# Mutations in a nanobody designed against an ACR family protein

The target was an ACR family protein from Gammaproteobacteria.

Target sequence: MLSKRHAALCFSLATLLVGCASAGGGAWVELKGKRFAVEIADDDAERERGLMFRDTLAVDHGMLFVHDTEEPLSYWMKNTKIPLDILYFDHDRKLVSAQKGVPPCSGGDRCPPYASEGSALYVLELNAGQADALGVKAGDELTFGPEIVSKK

Starting nanobody, numbered sequentially along the chain: EVQLVESGGGVVQPGGSLRLSCAASGFIFEIAPMYWYRQAAGIERELIASINHQGKTRYVDSVKGRFTISRDNSENTMYLQMNSLRAEDTGLYYCAANVRADGSGGWTKTYWGQGTLVTVSS

The two are predicted to dock like this:
């Protein structure tokens, strides 16, 4: 084990690790073998805001929306500035359907919603193109990291 | 006020046909995803068909090839054409829509009709 004396020359390296600690402490999901760091939206206000007004989303990041009742869901891109993939999962965290390459929308209340093709409990929003890159299909499982719990 | 009113239910023999209608008001119909559910006695409602704002349809396996969902945006009406009806199709049929509720967030809320009864009996 390296001593703190060796960390003095490695202090520059330990400074680099500060960013890793902040990246490694958050919520994540895994889909088709790839992990995504996620923000959690599990109440009305958080789900309403979603990814609105974001200029960018890192390619290994997403947003996980947690609902209280499994039912057909639909999400829209009102005030969303980046294109997204919207993935719908059931209570067993199995992929129900995906809306891929959903474009940004500035049309206000005329922005159309994009519905699940069945009942869903969880929604994962990723950068457009991720669903195709992963080769997702119905029945694929979403794994929650230990920080993700069901909202009560 | 969002309203969904089903009609067209009735009694029919096996192999027969019925057409259900869902008249909608109080929201922008043409952008709302629409659904048909059915509920047999003693079980939970099941989603059987859906149609999105672009007219894309989905069906559960038990009704594929027999039922056709459609929408007429000029009449604010959704339909379910049911052919080759079977005894297991008996139940209460509900129309549902995903509509942004007043004061709700950026996702939609599900609104329900009161249902129309379909009975398939010999």
């Amino acid at each position: 084990m390296l001593s703190k004396r060796h960390a003095a020359l490695c202090f520059s390296l330990a400074t680099l690790l500060v960013g890793c600690a902040s990246a490694g402490g958050g919520a994540w999901v895994e889909l088709k073998g790839k992990r995504f760091a996620v923000e959690i939206a599990d109440d009305d206000a958080e789900r309403e805001r979603g990814l609105m007004f974001r200029d960018t989303l890192a390619v290994d990041h997403g947003m996980l929306f947690v609902h209280d009742t499994e039912e057909p869901l639909s999400y829209w891109m009102k005030n969303t500035k980046i294109p997204l993939d919207i993935l719908y999962f059931d209570h067993d965290r199995k992929l129900v359907s995906a809306q891929k390459g959903v474009p940004p929308c500035s049309g206000g209340d005329r922005c159309p919603p994009y519905a699940s093709e069945g009942s869903a409990l969880y929604v994962l929003e990723l950068n457009a193109g991720q669903a195709d890159a992963l080769g997702v299909k119905a029945g694929d499982e979403l794994t929650f990291g230990p920080e993700i719990v069901s909202k009560k | 006020e969002v309203q969904l009113v089903e009609s067209g239910g009735g009694v029919v023999q096996p192999g027969g046909s019925l057409r259900l209608s869902c008249a909608a008001s109080g929201f922008i119909f043409e952008i709302a995803p629409m659904y048909w559910y059915r509920q047999a006695a003693g079980i939970e409602r099941e989603l059987i068909a859906s149609i999105n704002h672009q007219g894309k349809t989905r069906y559960v396996d038990s009704v594929k090839g027999r039922f056709t969902i459609s929408r007429d945006n000029s009449e604010n009406t959704m339909y379910l054409q049911m052919n080759s009806l079977r005894a297991e199709d008996t139940g209460l049929y509900y129309c549902a829509a995903n509509v942004r509720a007043d004061g709700s967030g950026g996702w939609t809320k599900t609104y329900w009709g009161q249902g129309t009864l379909v009975t398939v009996s010999s």

All structures and effects on binding came from computational prediction, and none was measured.

## Round 1: Tyr35 to Arg

Mutating Tyr35 to Arg in the nanobody's CDR1 was predicted to diminish binding. An aromatic ring gave way to a flexible, positively charged side chain, but neither design could be placed reliably on the target, so no contact explained the decline. The starting design remained the template, the best design so far and the basis for the next mutation.

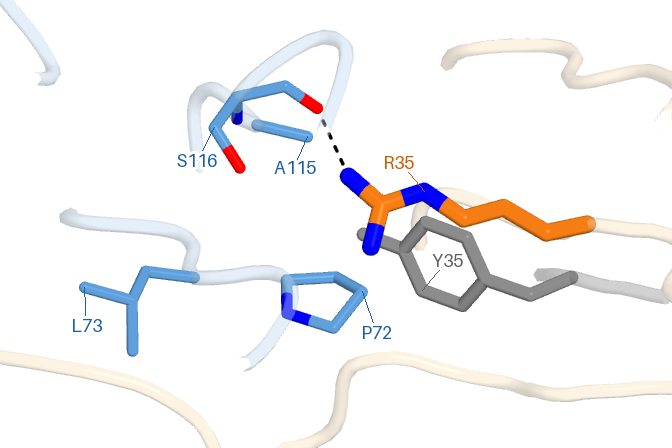
Tyr35 to Arg, with the old side chain in gray, the new one in orange, and target residues Pro72, Leu73, Ala115 and Ser116 in blue. Here and below, any dashes link polar atoms that lie close in one sampled model; the description keeps to bonds found in a majority of the models.

## Round 2: Trp107 to Phe

In CDR3, Trp107 to Phe was predicted to be harmless. The side chain became smaller while staying aromatic. With the binding geometry uncertain both before and after, its role could not be judged, and the mutation was not kept.

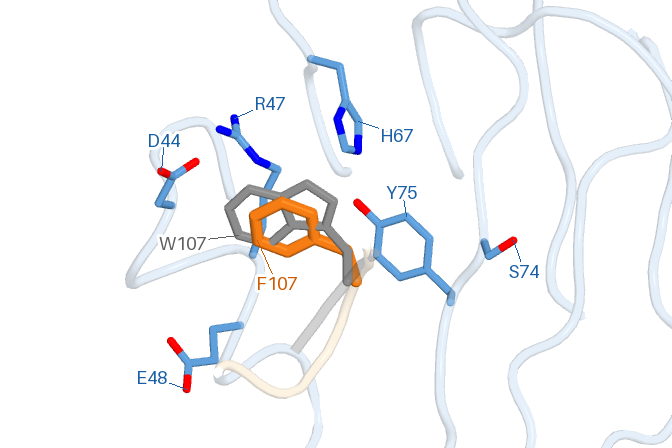
Trp107 to Phe, shown with target residues including Arg47, Glu48, His67 and Tyr75.

## Round 3: Arg100 to Asp

The variant carrying Arg100 to Asp in CDR3 underperformed the template in silico. This reversed the side chain's charge, but neither complex was modelled with enough certainty to tie the loss to a particular interaction. The template was unchanged.

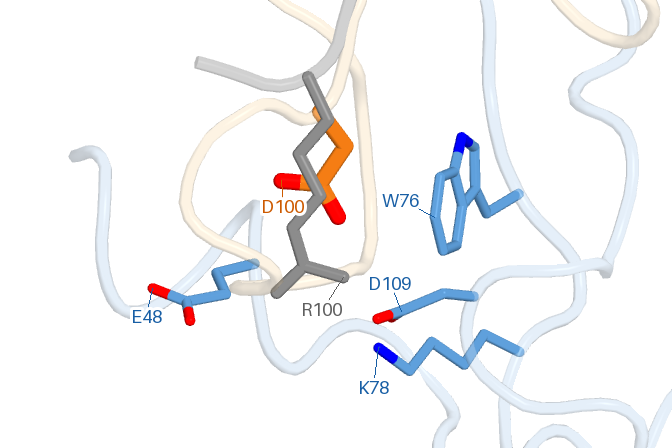
Arg100 to Asp, shown with target residues Glu48, Trp76, Lys78 and Asp109.

## Round 4: Arg100 to Pro

At the same position, Arg100 to Pro was predicted to boost binding. The nanobody now adopted a well-defined position on the target, with Pro100 resting against target Trp76. Proline offers a compact, nonpolar ring to an aromatic partner and also restricts the backbone, and either property may have helped CDR3 settle. This variant became the template.

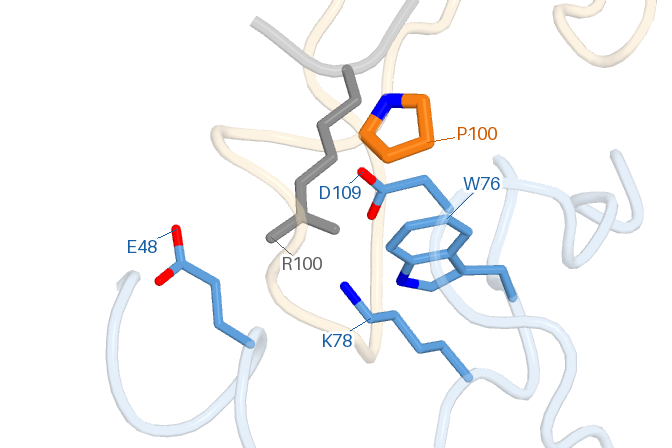
Arg100 to Pro, shown with target residues Glu48, Trp76, Lys78 and Asp109.

## Round 5: Asn98 to Leu

With Asn98 mutated to Leu in CDR3, the nanobody was predicted to bind worse. Asn98 had lain against target Ser74 and formed a hydrogen bond with it, whereas the leucine variant had no dependable placement. Leucine is similar in size but its side chain cannot hydrogen bond, which suggested that polarity mattered here. Asn98 was retained.

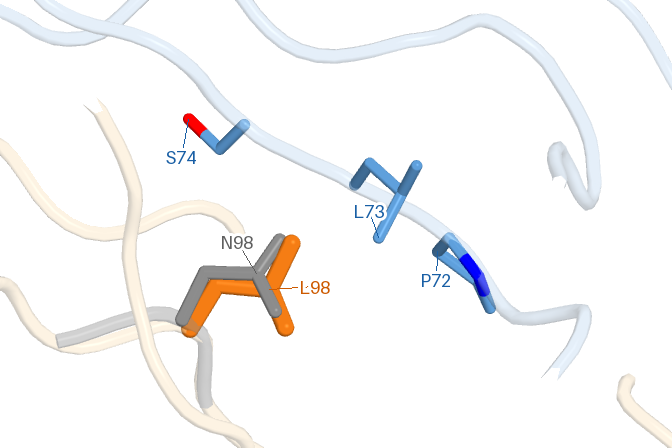
Asn98 to Leu, shown with target residues Pro72, Leu73 and Ser74.

## Round 6: Pro100 to Tyr

The CDR3 mutation Pro100 to Tyr was predicted to be harmful. It removed the proline that met target Trp76, and the arrangement of the complex became uncertain. Although tyrosine can stack with tryptophan, its greater bulk or freer backbone may have suited this loop poorly. The template kept its proline.

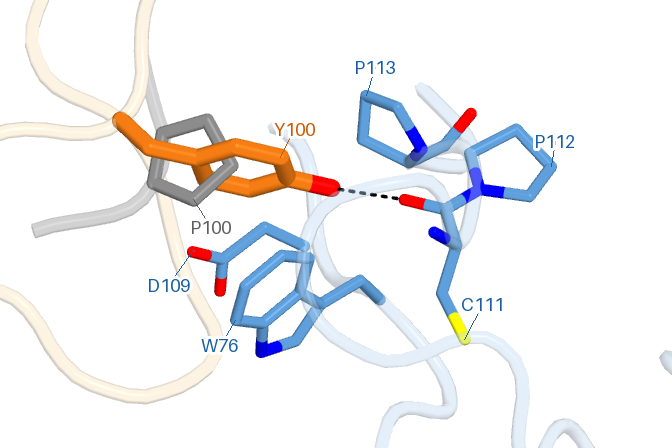
Pro100 to Tyr, shown with target residues including Trp76, Asp109 and Pro113.

## Round 7: His53 to Phe

Changing His53 to Phe in CDR2 gave a design that outperformed the template in silico. His53 had touched target Pro112 and hydrogen bonded to the backbone of target Pro113. Phe53 gave up that bond, kept the Pro112 contact and added one with target Tyr114. Elsewhere, a backbone hydrogen bond between nanobody Gly106 and target Glu48 disappeared. A nonpolar ring against proline and tyrosine apparently outweighed both losses, and Phe53 was carried forward.

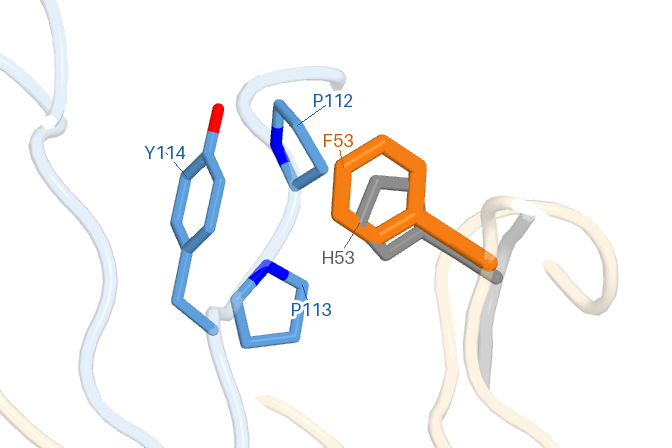
His53 to Phe, shown with target residues Pro112, Pro113 and Tyr114.

## Round 8: Pro100 to Tyr

Pro100 to Tyr, now made on the template containing Phe53, was predicted to diminish binding sharply. As before, a defined complex with Pro100 against target Trp76 gave way to an uncertain one. The preference for proline over tyrosine therefore held with either residue at nanobody position 53, and the mutation was discarded.

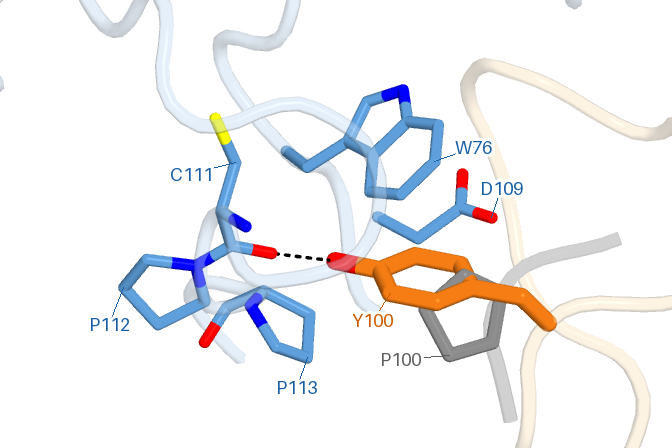
Pro100 to Tyr on the Phe53 template, shown with target residues including Trp76, Asp109 and Pro113.

## Round 9: Thr110 to Tyr

A nanobody with Thr110 mutated to Tyr in CDR3 was predicted to bind worse. The threonine's hydrogen bond to target Glu71 was replaced by one from tyrosine to the backbone of target Pro72, and nanobody Asn98 lost its bond to target Ser74. Accommodating the larger ring may have disturbed that nearby interaction. Thr110 stayed in the template.

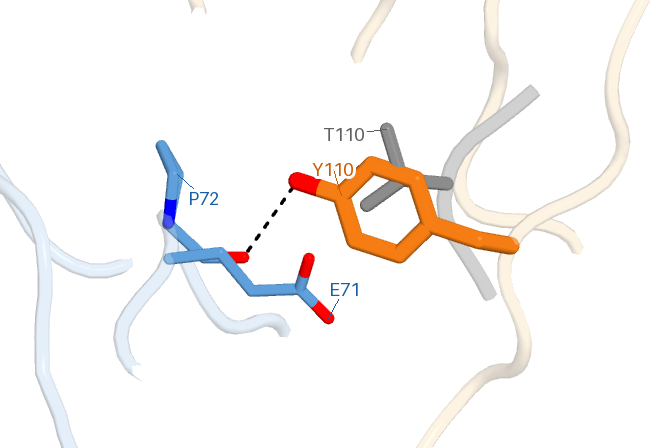
Nanobody Thr110 to Tyr, shown with target residues Glu71 and Pro72.

## Round 10: Arg58 to His

The CDR2 mutation Arg58 to His was predicted to leave binding about the same. Arg58 had rested against target Glu117, which the shorter histidine only grazed. Meanwhile, the backbone of nanobody Gly105 gained a hydrogen bond to target Trp76, and nanobody Gly106 regained its backbone bond with target Glu48. These changes may have offset one another, and the mutation was not adopted.

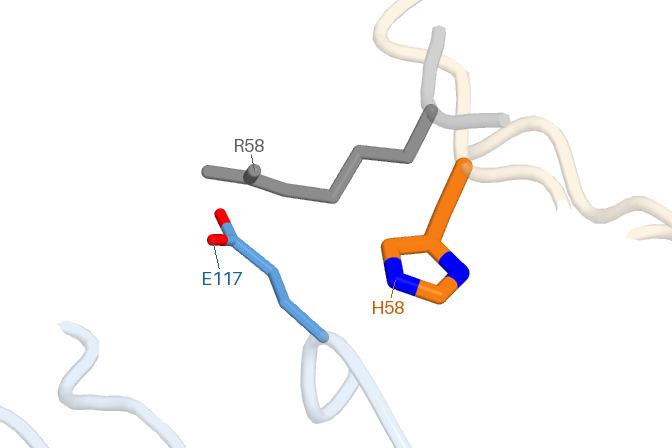
Arg58 to His, shown with target residue Glu117.

## Round 11: Thr110 to Val

The Thr110 to Val variant underperformed in silico and was set aside. Valine has nearly the shape of threonine but lacks the hydroxyl that had bonded to target Glu71, and this nanobody could not be positioned with confidence. Together with the tyrosine result, this pointed to a preference for a hydroxyl on a short side chain.

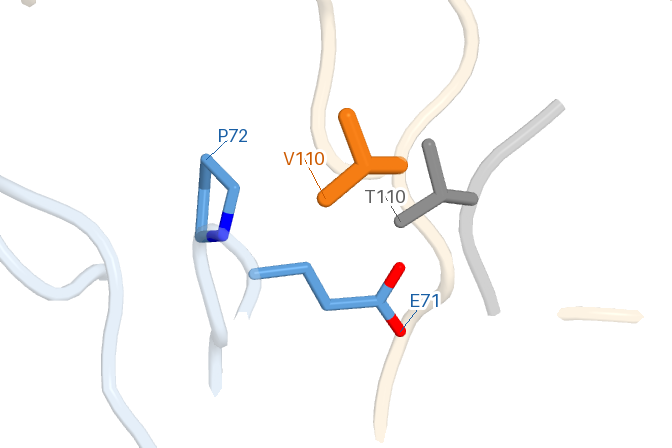
Nanobody Thr110 to Val, shown with target residues Glu71 and Pro72.

## Round 12: Ser104 to Arg

Mutating Ser104 to Arg in CDR3 was predicted to be harmless. Arginine preserved the backbone hydrogen bond that serine had made to target Trp76, and also lay against target Glu48 in a salt bridge. The cost of desolvating the charges and ordering a long side chain may have cancelled that gain. The template kept Ser104.

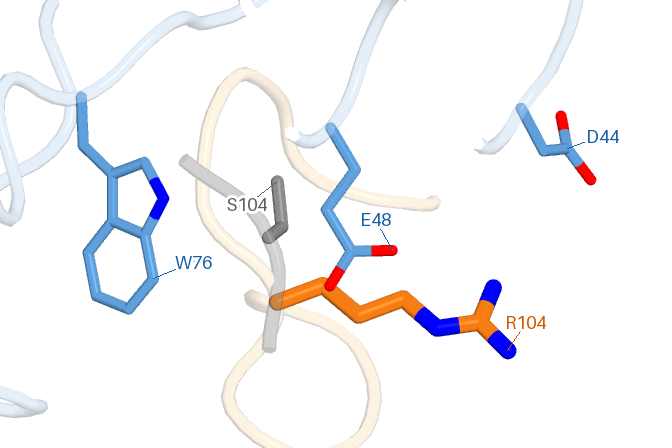
Ser104 to Arg, shown with target residues Asp44, Glu48 and Trp76.

## Round 13: Ser104 to Phe

With Ser104 mutated to Phe, the design roughly matched the template in silico. The backbone hydrogen bond to target Trp76 was exchanged for a nonpolar contact with target Met52, and nanobody Trp107 gained a contact with target Glu48. Position 104 thus seemed to tolerate very different side chains without benefiting from them, and serine again remained.

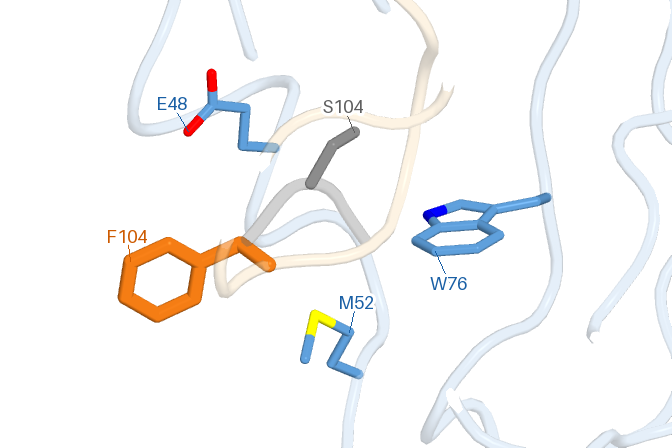
Ser104 to Phe, shown with target residues Glu48, Met52 and Trp76.

## Round 14: Asn98 to Tyr

The design bearing Asn98 to Tyr was predicted to bind far worse. Where asparagine had hydrogen bonded to target Ser74, tyrosine left the complex without a reliable geometry. Its hydroxyl sits at the far end of a large ring, so it was plausibly too long to make the same bond without crowding the interface. The mutation was dropped.

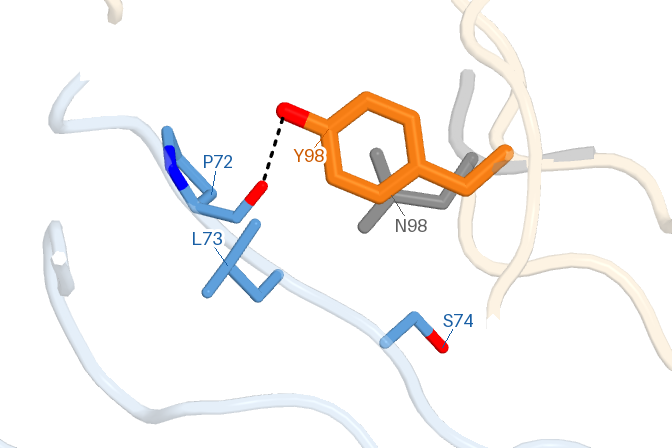
Asn98 to Tyr, shown with target residues Pro72, Leu73 and Ser74.

## Round 15: Trp107 to Tyr

Trp107 to Tyr was predicted to have little effect on binding. Tyrosine maintained the tryptophan's contacts with target Arg47, His67 and Tyr75, while adding a contact with target Glu48 and a hydrogen bond to target Asp44. The additions brought no clear advantage, perhaps because the new bond merely replaced bonds to water. The template was left as it was.

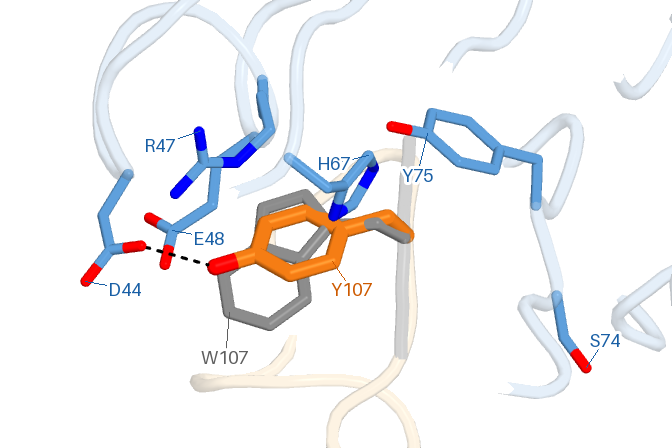
Trp107 to Tyr, shown with target residues including Asp44, Arg47, Glu48, His67 and Tyr75.

## Round 16: Trp107 to Pro

At the same CDR3 position, Trp107 to Pro was predicted to be helpful. Despite its much smaller size, proline met the same target residues, Arg47, His67 and Tyr75, so the contacts alone did not explain the gain. It may have stiffened the loop in a way that the aromatic residues could not. Pro107 entered the template.

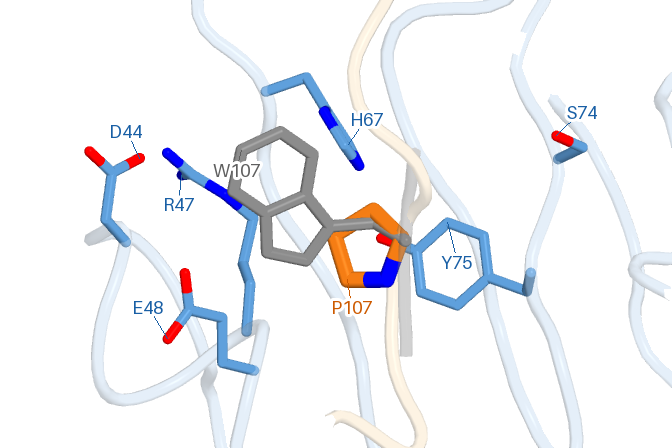
Trp107 to Pro, shown with target residues including Arg47, His67 and Tyr75.

## Round 17: Asn98 to His

Mutating Asn98 to His was predicted to boost binding. Histidine preserved both the contact and the hydrogen bond with target Ser74, and its ring also reached target Pro72 and Leu73, although nanobody Thr108 lost a hydrogen bond to that serine. Histidine probably supplied the polarity that leucine lacked and more surface than asparagine, without the length of tyrosine. The mutation was kept.

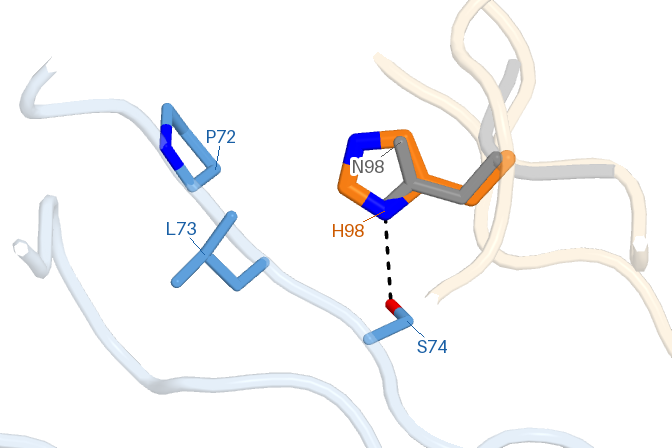
Asn98 to His, shown with target residues Pro72, Leu73 and Ser74.

## The final design and the target's preferences

The best design combined His53 to Phe, Asn98 to His, Arg100 to Pro and Trp107 to Pro. It was predicted to bind far better than the starting nanobody, and its interface was modelled with confidence.

Final sequence: EVQLVESGGGVVQPGGSLRLSCAASGFIFEIAPMYWYRQAAGIERELIASINFQGKTRYVDSVKGRFTISRDNSENTMYLQMNSLRAEDTGLYYCAAHVPADGSGGPTKTYWGQGTLVTVSS

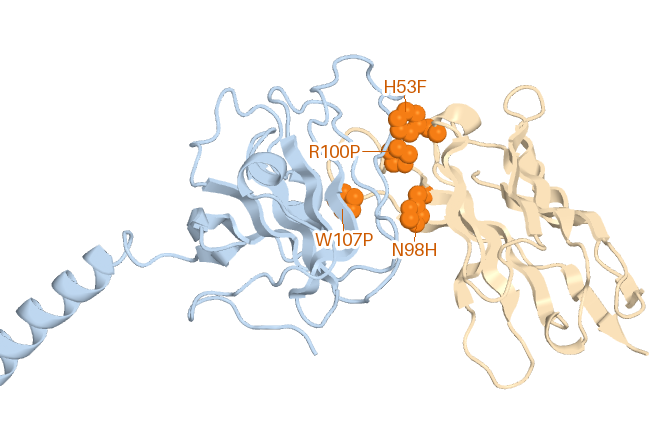
The whole final complex, with the target in pale blue, the nanobody in pale orange, and side chains that differ from the start as orange spheres.

CDR3 carried much of the modelled interface, chiefly along the target loop from Pro72 to Trp76. Nanobody His98 engaged the start of that stretch, Pro100 met target Trp76 and Pro113, and Pro107 lay against target Arg47, His67 and Tyr75. The backbones of nanobody Ser104 and Gly106 hydrogen bonded to target Trp76, while nanobody Thr108 bonded to the backbone of target Ser74.

CDR1 and CDR2 mainly covered a second target loop, from Asp109 to Glu117, which nanobody Ile28, Ile31, Pro33, Phe53 and Arg58 all contacted. Salt bridges joined nanobody Glu30 to target Arg110 and nanobody Lys56 to target Glu117, though neither was tested by mutation. Nanobody Tyr35 rested on target Pro72.

Overall, the predictions favored a binder with a nonpolar aromatic ring at position 53, a medium-sized hydrogen-bonding side chain at 98, preferably histidine, and compact, rigid prolines at 100 and 107. They also favored threonine over valine or tyrosine at 110, although its bond to target Glu71 was not among the final contacts. Extra contacts from larger residues at 104 or from tyrosine at 107 brought no predicted benefit. The binder residues to avoid were arginine at 35, leucine and especially tyrosine at 98, and arginine, aspartate or tyrosine at 100.